# Mutating an antibody Fv against SepF

The target is cell division protein SepF from Actinomycetes.

Target sequence: MVKTLHPQSYQDVYYVGDYFRQGNAVVMDLTAMSNAEAIQLVDFAAGLVVGKGGDMDRIAPKVFLLRPPGVEAAAADR

Starting Fv, numbered sequentially along each chain: VH: EVTLKESGPALVKPTQTLTLTCTFSGFSLSYIENGVGWIRQPPGKALEWLANIYSKDDKYYNPSLKNRLTISKDTSKNQVVLTMTNMDPVDTATYYCARLLLFNIDVWGQGTMVTVSS VL: DIQMTQSPSSLSASVGDRVTITCLASEDIKKLLAWYQQKPGKAPKLLIYAADELESGVPSRFSGSGSGTDYTLTISSLQPEDFATYYCQQLYNFLLTFGGGTKVEIK

The two are predicted to dock like this:
């Protein structure tokens, strides 16, 4: 499934990790975050997807798609 | 400290292809939050965006110039290359490379002046 | 693509004046807008990002505001070093656009 999250601070990293580990594709819309915290969350997400064998795409300047293994980038146009 | 430096010819003849290299330090295109872009400024005129490239080799071009532009990267060398075909005197400008951090440009190179004339 | 209309194109002001510069986007850009300062012969310098976030090392007399399509850069008390050209820039989508610039000159 695809879950869209709008993190407000780095503390929301817990929910990003939890949904992704459940096998969901996660859309992280970071528009509401400061750049400093957004960078930290992006770094966490990049490490998470590498560790799980997934992948990560930038689908808008401040919006990222985390794909679990075996999920195509078909949603990248959103 | 993040720095970028443009290199390439100062003089190009009409119809030739311009090749510019951006060499940077203090960051890497292996991180998804980073990008490198090219912007130009004709003398006395406004800034004009040319192209961006990001870590996954995702590339974006100014639609009015798309058929003339190619951007590429060599992540291991910390380099980004822009080529612009069929140069014309109206393309005379200072060309900048810059780091994109998420949605904005935060560090600019010093720029390189490229003159296109017969 | 998203057009950015910046006004005025130039203005004359005295040291100590309050200066406002306006940028209008052709569509909602969700505050994904930056302001740059450029002095003659120099590369631009980032002042404000995310419409209202001040870049580190930028004097507090600079401020940004706005949402949707309407954005403003304000200099609360103009200093001699503030005479420059100012540009707005959006990156809401991947097709980056700049405003036409505002030249701030000494009166």
């Amino acid at each position: 499934m695809v879950k869209t999250l709008h993190p407000q601070s780095y503390q929301d990293v817990y929910y990003v990790g939890d949904y992704f580990r459940q096998g969901n594709a996660v859309v992280m819309d970071l528009t509401a975050m400061s750049n400093a915290e957004a960078i930290q969350l992006v770094d966490f997400a990049a490490g998470l997807v590498v560790g799980k064998g997934g992948d990560m795409d930038r689908i808008a300047p401040k919006v990222f798609l985390l794909r679990p293994p075996g999920v195509e980038a078909a949603a990248a146009d959103r | 400290e993040v720095t970028l430096k443009e290199s390439g010819p100062a003089l190009v003849k009409p119809t030739q292809t311009l090749t510019l290299t951006c060499t940077f330090s203090g960051f890497s295109l292996s991180y998804i939050e980073n990008g490198v872009g090219w912007i130009r400024q004709p003398p006395g005129k406004a800034l004009e965006w040319l192209a961006n490239i990001y870590s996954k080799d995702d590339k974006y071009y100014n639609p009015s110039l798309k058929n003339r532009l190619t951007i590429s990267k060599d992540t291991s060398k910390n380099q980004v290359v822009l080529t612009m075909t069929n140069m014309d005197p109206v393309d005379t400008a200072t060309y900048y490379c810059a780091r994109l951090l998420l949605f904005n440009i935060d560090v600019w190179g010093q720029g390189t002046m490229v003159t296109v004339s017969s | 693509d998203i057009q950015m209309t910046q006004s005025p194109s130039s203005l004359s002001a005295s040291v100590g004046d309050r200066v406002t510069i306006t940028c209008l986007a052709s569509e909602d850009i969700k505050k994904l807008l930056a302001w740059y300062q450029q002095k003659p012969g120099k590369a631009p310098k980032l002042l404000i990002y995310a419409a209202d976030e001040l870049e580190s090392g930028v004097p507090s007399r600079f401020s940004g505001s706005g949402s949707g399509t309407d954005y403003t850069l304000t200099i609360s008390s103009l200093q001699p070093e503030d005479f420059a050209t100012y540009y707005c820039q959006q990156l809401y989508n991947f097709l980056l656009t700049f405003g036409g610039g505002t030249k701030v000159e000494i009166k």

Every structure and outcome here is a prediction, and none rests on a binding measurement.

## CDR-H2 and target R58

The first candidate changes Y to D at VH position 54, and it ranks worse than the starting design, which remains the template (the best design so far). The tyrosine packs against target R58. An aspartate could in principle pair with that arginine, but the model finds no reliable pose, so the charge apparently does not make up for the lost ring in this setting.

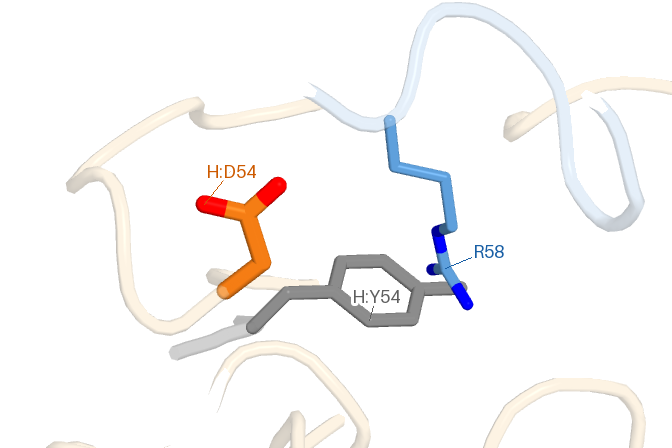
Y to D at VH position 54 beside target R58, with the old side chain in gray, the new one in orange and the target in blue. Only one of the repeated predictions is pictured each time, with dashes for its possible hydrogen bonds; only those that persist from model to model count as bonds in the text.

With Y to Q at VH position 54, the design ranks far worse. Glutamine offers target R58 neither an aromatic face nor an opposite charge, which may be the problem, although the pose is again too uncertain to show new contacts.

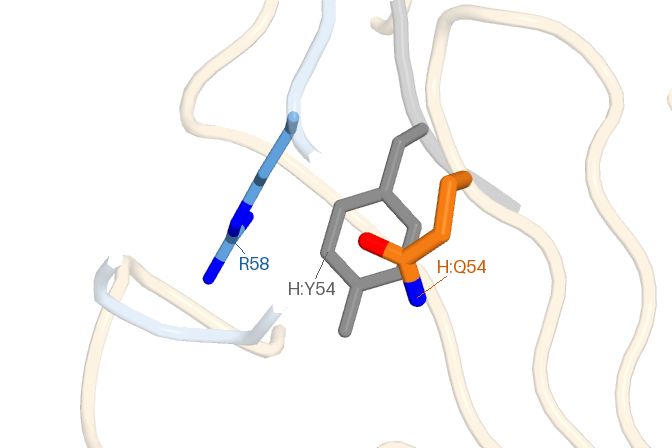
Y to Q at VH position 54, with target R58.

## Packing against the target's helix and strand

Mutating L to W at VH position 101 gives a much poorer predicted binder. The leucine rests on I39 in the target helix, whereas the tryptophan version cannot be placed with confidence. The indole may simply be too large for this spot.

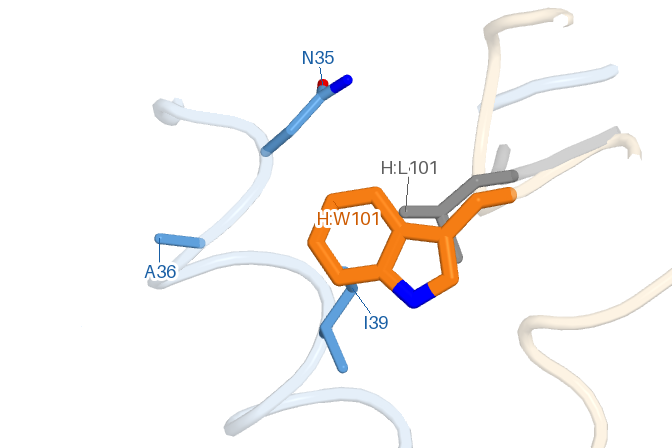
L to W at VH position 101, overlaid on the template's pose near target N35, A36 and I39.

The next candidate combines I to E at VH position 32, D to W at VH position 58 and F to W at VL position 94, and it is far less likely to bind, by the model. In the template, VH I32 lies against target M56, D57 and F64, VL F94 covers target R58 through P61, and VH D58 only grazes target R58. No dependable pose emerges afterward. Putting a charge against a largely hydrophobic patch is a plausible cost, but either tryptophan could also be responsible.

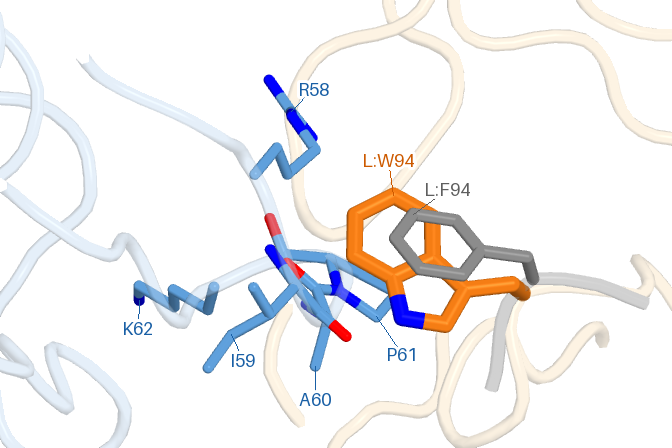
F to W at VL position 94, overlaid on the template's pose beside target R58 through K62.

## CDR-H1 and its surroundings

Changing N to P at VH position 34 is expected to hurt badly. The asparagine has only marginal contact with target R58, and the proline version has no trustworthy pose, so contacts do not explain the drop. Proline restricts the backbone and removes its amide hydrogen, which could distort the loop.

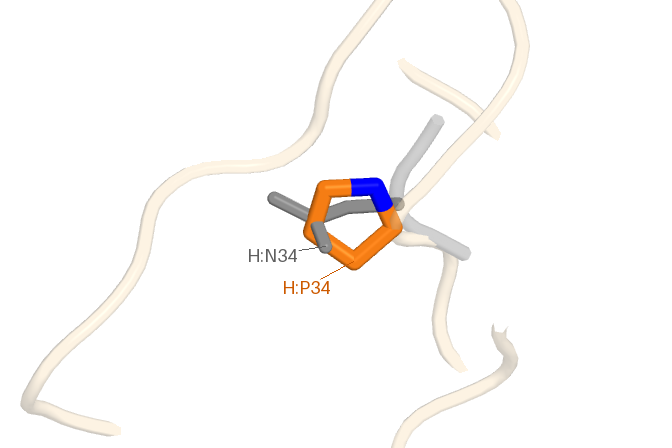
N to P at VH position 34, with no target residue near enough to draw.

With E to I at VH position 33, the modelled interface improves, and this candidate becomes the template. The glutamate sits close to target D43, bringing two negative charges together. Isoleucine keeps the backbone hydrogen bond to target R58 and packs against I39 and V42 on the target helix. Nearby, VH Y31 gains packing and a hydrogen bond with target D43. The likely explanation is that one mutation both removes a repulsion and gives a hydrophobic surface a suitable partner.

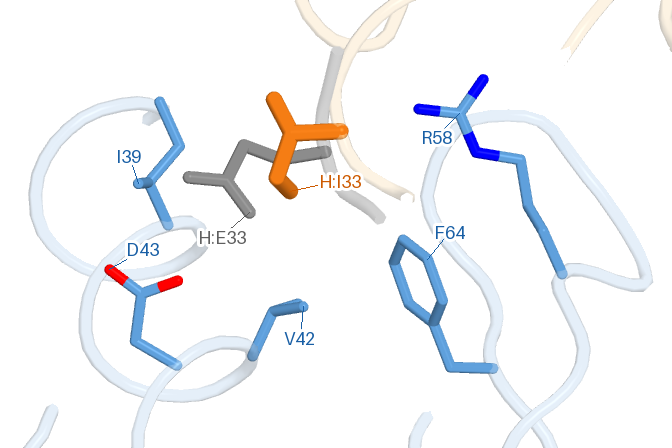
E to I at VH position 33, among target I39, V42, D43, R58 and F64.

Combining Y to F at VH position 31, I to L at VH position 33 and Y to H at VL position 92 makes a far poorer predicted binder. Phenylalanine lacks the hydroxyl that presumably lets VH Y31 bond to target D43, and leucine presents a different shape to target I39 and V42. VL Y92 only skims target A60 and P61. These conservative-looking mutations leave the model without a convincing pose, and their separate effects are unknown.

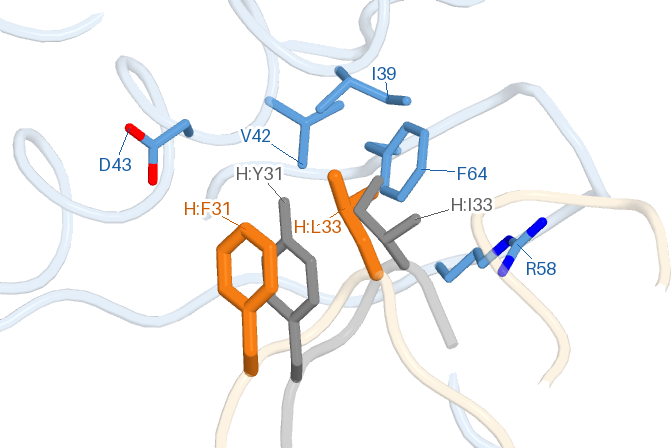
I to L at VH position 33 and Y to F at VH position 31, near target I39, V42 and D43.

## The target's D55 to K62 stretch

A candidate with F to D at VH position 103, L to S at VL position 91 and N to T at VL position 93 ranks better, and all three mutations pass into the template. Beforehand, VH F103 makes only glancing contact with target N35, P61 and K62. The aspartate forms a salt bridge with target R58, packs against P61 and hydrogen bonds to the backbone of K62.

Meanwhile, VL position 91 gives up most of its packing on target P61, VL position 93 remains peripheral, and VH I33 loses its backbone hydrogen bond to target R58. A small acid seems well suited to this basic part of the target, but the gain belongs to the three mutations together.

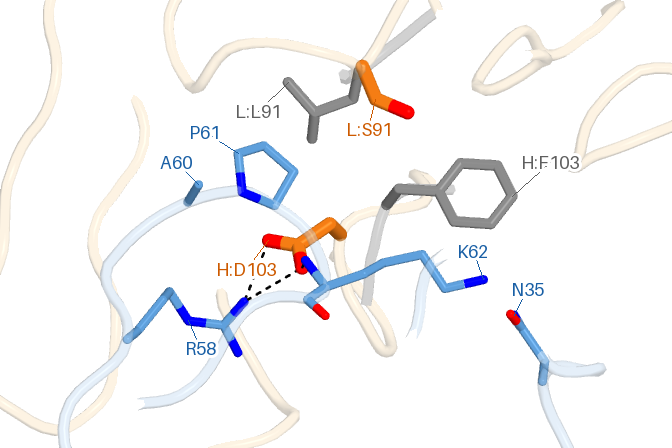
F to D at VH position 103 and L to S at VL position 91, with target N35, R58, P61 and K62.

The modelled interface deteriorates with K to Y at VH position 56. The lysine forms salt bridges with target D55 and D57 and a hydrogen bond to the backbone of M56, while tyrosine merely brushes M56. This acidic stretch of strand appears to favor a flexible, positively charged partner.

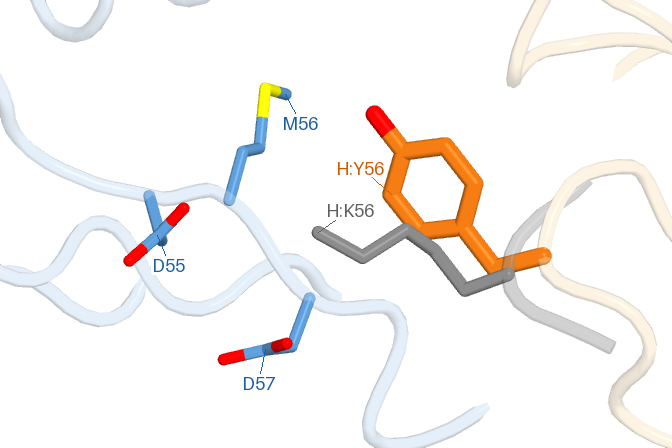
K to Y at VH position 56, facing target D55, M56 and D57.

Changing S to T at VL position 91 leaves the ranking about the same, so serine stays. Both residues have little contact with target P61. Elsewhere, VH D103 trades its bonds to target R58 and K62 for a hydrogen bond to N35, while VH I33 and L102 gain backbone hydrogen bonds to target R58. The two polar networks seem to be of similar value.

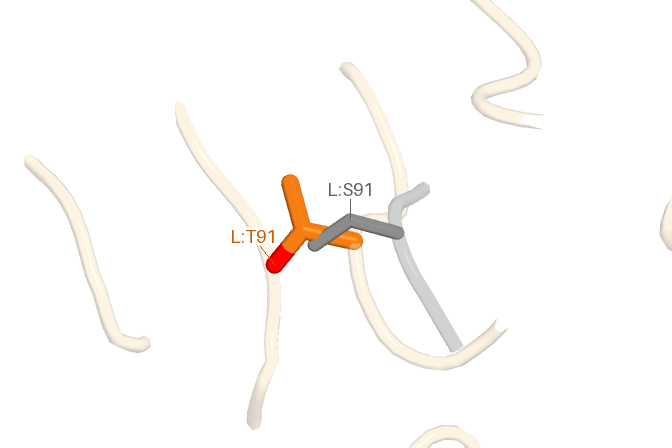
S to T at VL position 91, with no target residue within drawing range.

## CDR-H3 and its neighboring loops

The candidate with N to T at VH position 104 ranks level with the template and is not kept. Each side chain only just reaches target N35, so swapping one small polar residue for another changes little.

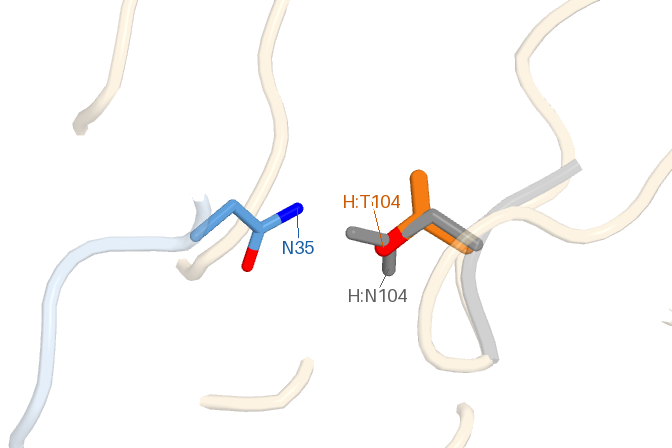
N to T at VH position 104, next to target N35.

Mutating D to W at VH position 103 makes the design much less likely to bind, by the model. Tryptophan packs against target N35, P61 and K62 and hydrogen bonds to N35, but the aspartate's bonds to target R58 and K62 disappear. VH L102 gains a backbone hydrogen bond to target R58 while losing its packing on K62 and F64. Since the candidate with VL T91 loses the same aspartate bonds at no evident cost, the ring's bulk, the missing charge or the disturbed leucine are likelier causes.

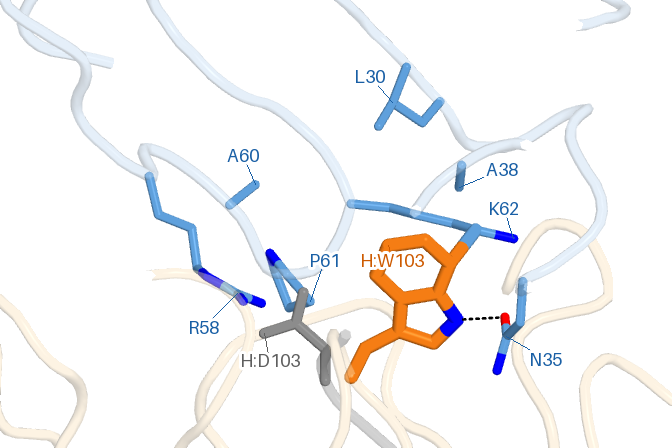
D to W at VH position 103, surrounded by target residues including N35, R58, P61 and K62.

With L to V at VH position 101, predicted binding is essentially unchanged, and the template keeps leucine. Packing on target I39 dwindles to light contact with N35 and I39. Set beside the tryptophan result, this suggests that the position tolerates shrinking much better than growing.

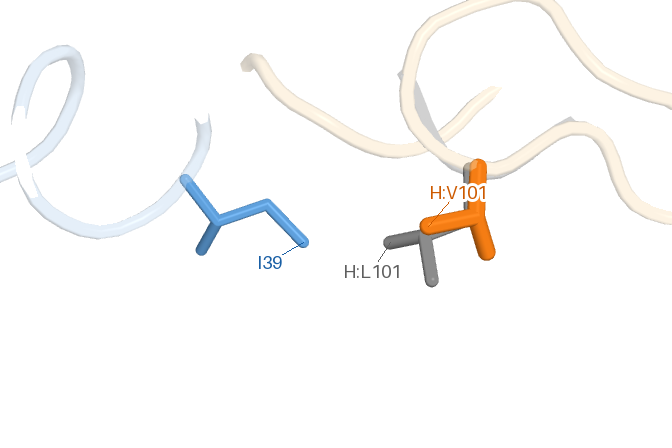
L to V at VH position 101, beside target I39.

Three VH mutations together, Y to D at position 54, N to D at position 104 and I to L at position 105, rank about the same as the template and are not adopted. VH D54 keeps contact with target R58 and adds a salt bridge. VH D104 gains a hydrogen bond to target N35 and a salt bridge with K62, while position 105 has no consistent contact either way. VL Y49 also bonds to the backbone of target N35, but VH L102 comes away from target K62.

The new bonds may be offset by lost packing and the cost of stripping water from charges. Note that VH D54 is expected to hurt as a lone mutation in the starting design, so its effect may depend on its surroundings.

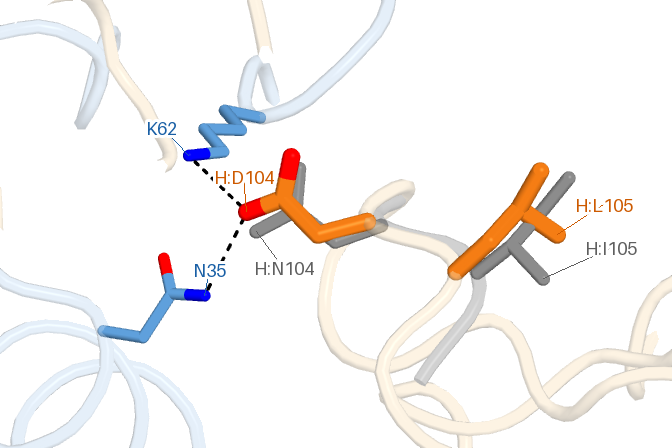
N to D at VH position 104 and I to L at VH position 105, with target N35 and K62.

Another VH trio, I to L at position 32, D to P at position 58 and L to I at position 102, ranks far worse. VH L32 retains the isoleucine's contacts, and VH P58 loses only a faint one with target R58. VH position 102 shifts from target N35, A38, K62 and F64 to I39 and K62, adding a backbone hydrogen bond to R58, and VH D103 loses its bonds to target R58 and K62. Losing the contact between position 102 and target F64 echoes the VH W103 candidate, although proline could do separate damage to CDR-H2.

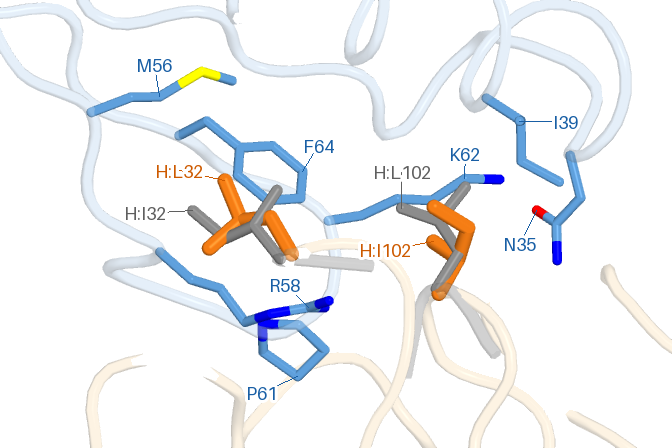
L to I at VH position 102 and I to L at VH position 32, with target I39, M56, R58, K62 and F64.

Changing D to E at VH position 103 is expected neither to help nor to hurt, and aspartate remains. The longer acid still packs against target P61 but exchanges the bonds to R58 and K62 for one to N35. VH I33 and L102 gain backbone hydrogen bonds to target R58, apparently compensating. The salt bridge itself again looks dispensable.

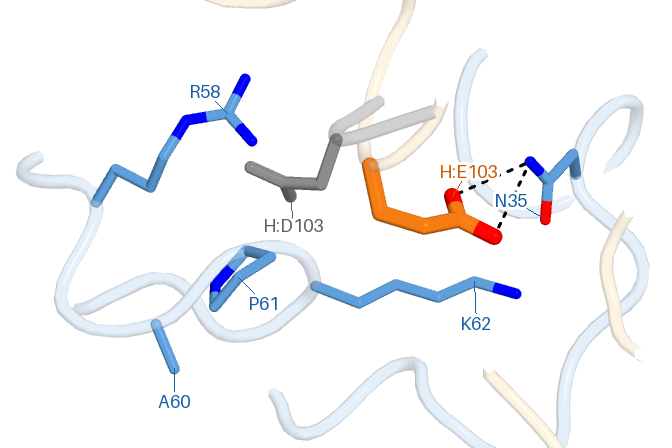
D to E at VH position 103, near target N35, R58, A60, P61 and K62.

## Position 32 in CDR-L1 and CDR-H1

With L to W at VL position 32, the modelled interface deteriorates sharply. Leucine packs against target T31, and tryptophan reaches P61 and K62 as well. These contacts do not account for the drop, but they show that touching more residues need not make a better predicted binder.

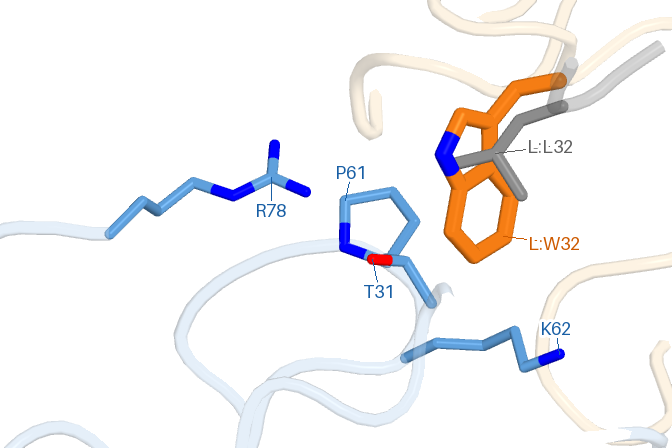
L to W at VL position 32, with target T31, P61, K62 and R78.

Mutating I to F at VH position 32 gives a comparable predicted binder, leaving the template as it is. Phenylalanine preserves the packing on target M56 and F64 and the backbone hydrogen bond to R58, and it adds packing on V42 and R58. VH D58 gains a salt bridge with target R58, but VH K56 now sits near the like-charged target R67, which may cancel the gains.

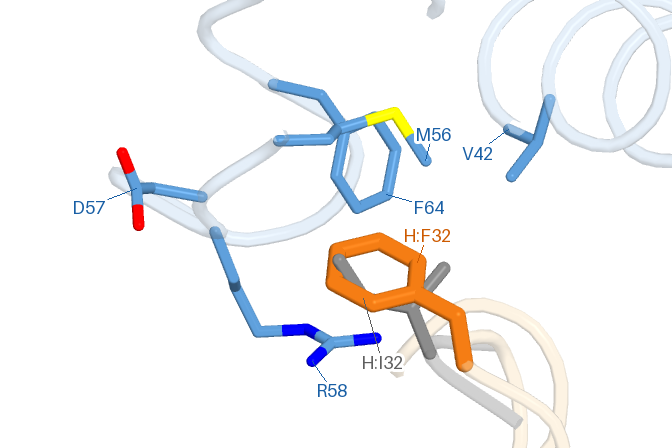
I to F at VH position 32, among target V42, M56, D57, R58 and F64.

## The whole interface

The best design overall carries E to I at VH position 33, F to D at VH position 103, L to S at VL position 91 and N to T at VL position 93. It ranks far better than the start, and its interface is predicted with confidence.

Final sequence: VH: EVTLKESGPALVKPTQTLTLTCTFSGFSLSYIINGVGWIRQPPGKALEWLANIYSKDDKYYNPSLKNRLTISKDTSKNQVVLTMTNMDPVDTATYYCARLLLDNIDVWGQGTMVTVSS VL: DIQMTQSPSSLSASVGDRVTITCLASEDIKKLLAWYQQKPGKAPKLLIYAADELESGVPSRFSGSGSGTDYTLTISSLQPEDFATYYCQQSYTFLLTFGGGTKVEIK

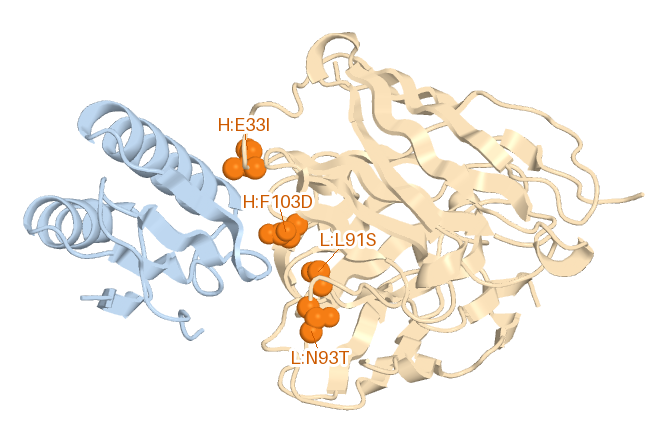
The final complex, with the target in pale blue, the Fv in pale orange and the side chains that differ from the start as orange spheres.

The predictions favor hydrophobic residues over target I39, V42, M56 and F64, supplied by isoleucine at VH 33, isoleucine or phenylalanine at VH 32, leucine or valine at VH 101 and probably leucine at VH 102. Around that patch they favor complementary charges: lysine at VH 56 for target D55 and D57, and either acid at VH 103 near target R58 and K62. Aromatics complete the modelled interface, with VH Y31 on target D43, VH Y54 on target R58 and VL F94 along target R58 through P61, although only Y54 is tested alone.

The predictions argue against an acid at VH 33 next to target D43, proline at VH 34, glutamine at VH 54 and tyrosine at VH 56. They also consistently disfavor tryptophan at VH 101, VH 103 and VL 32, even where it adds contacts.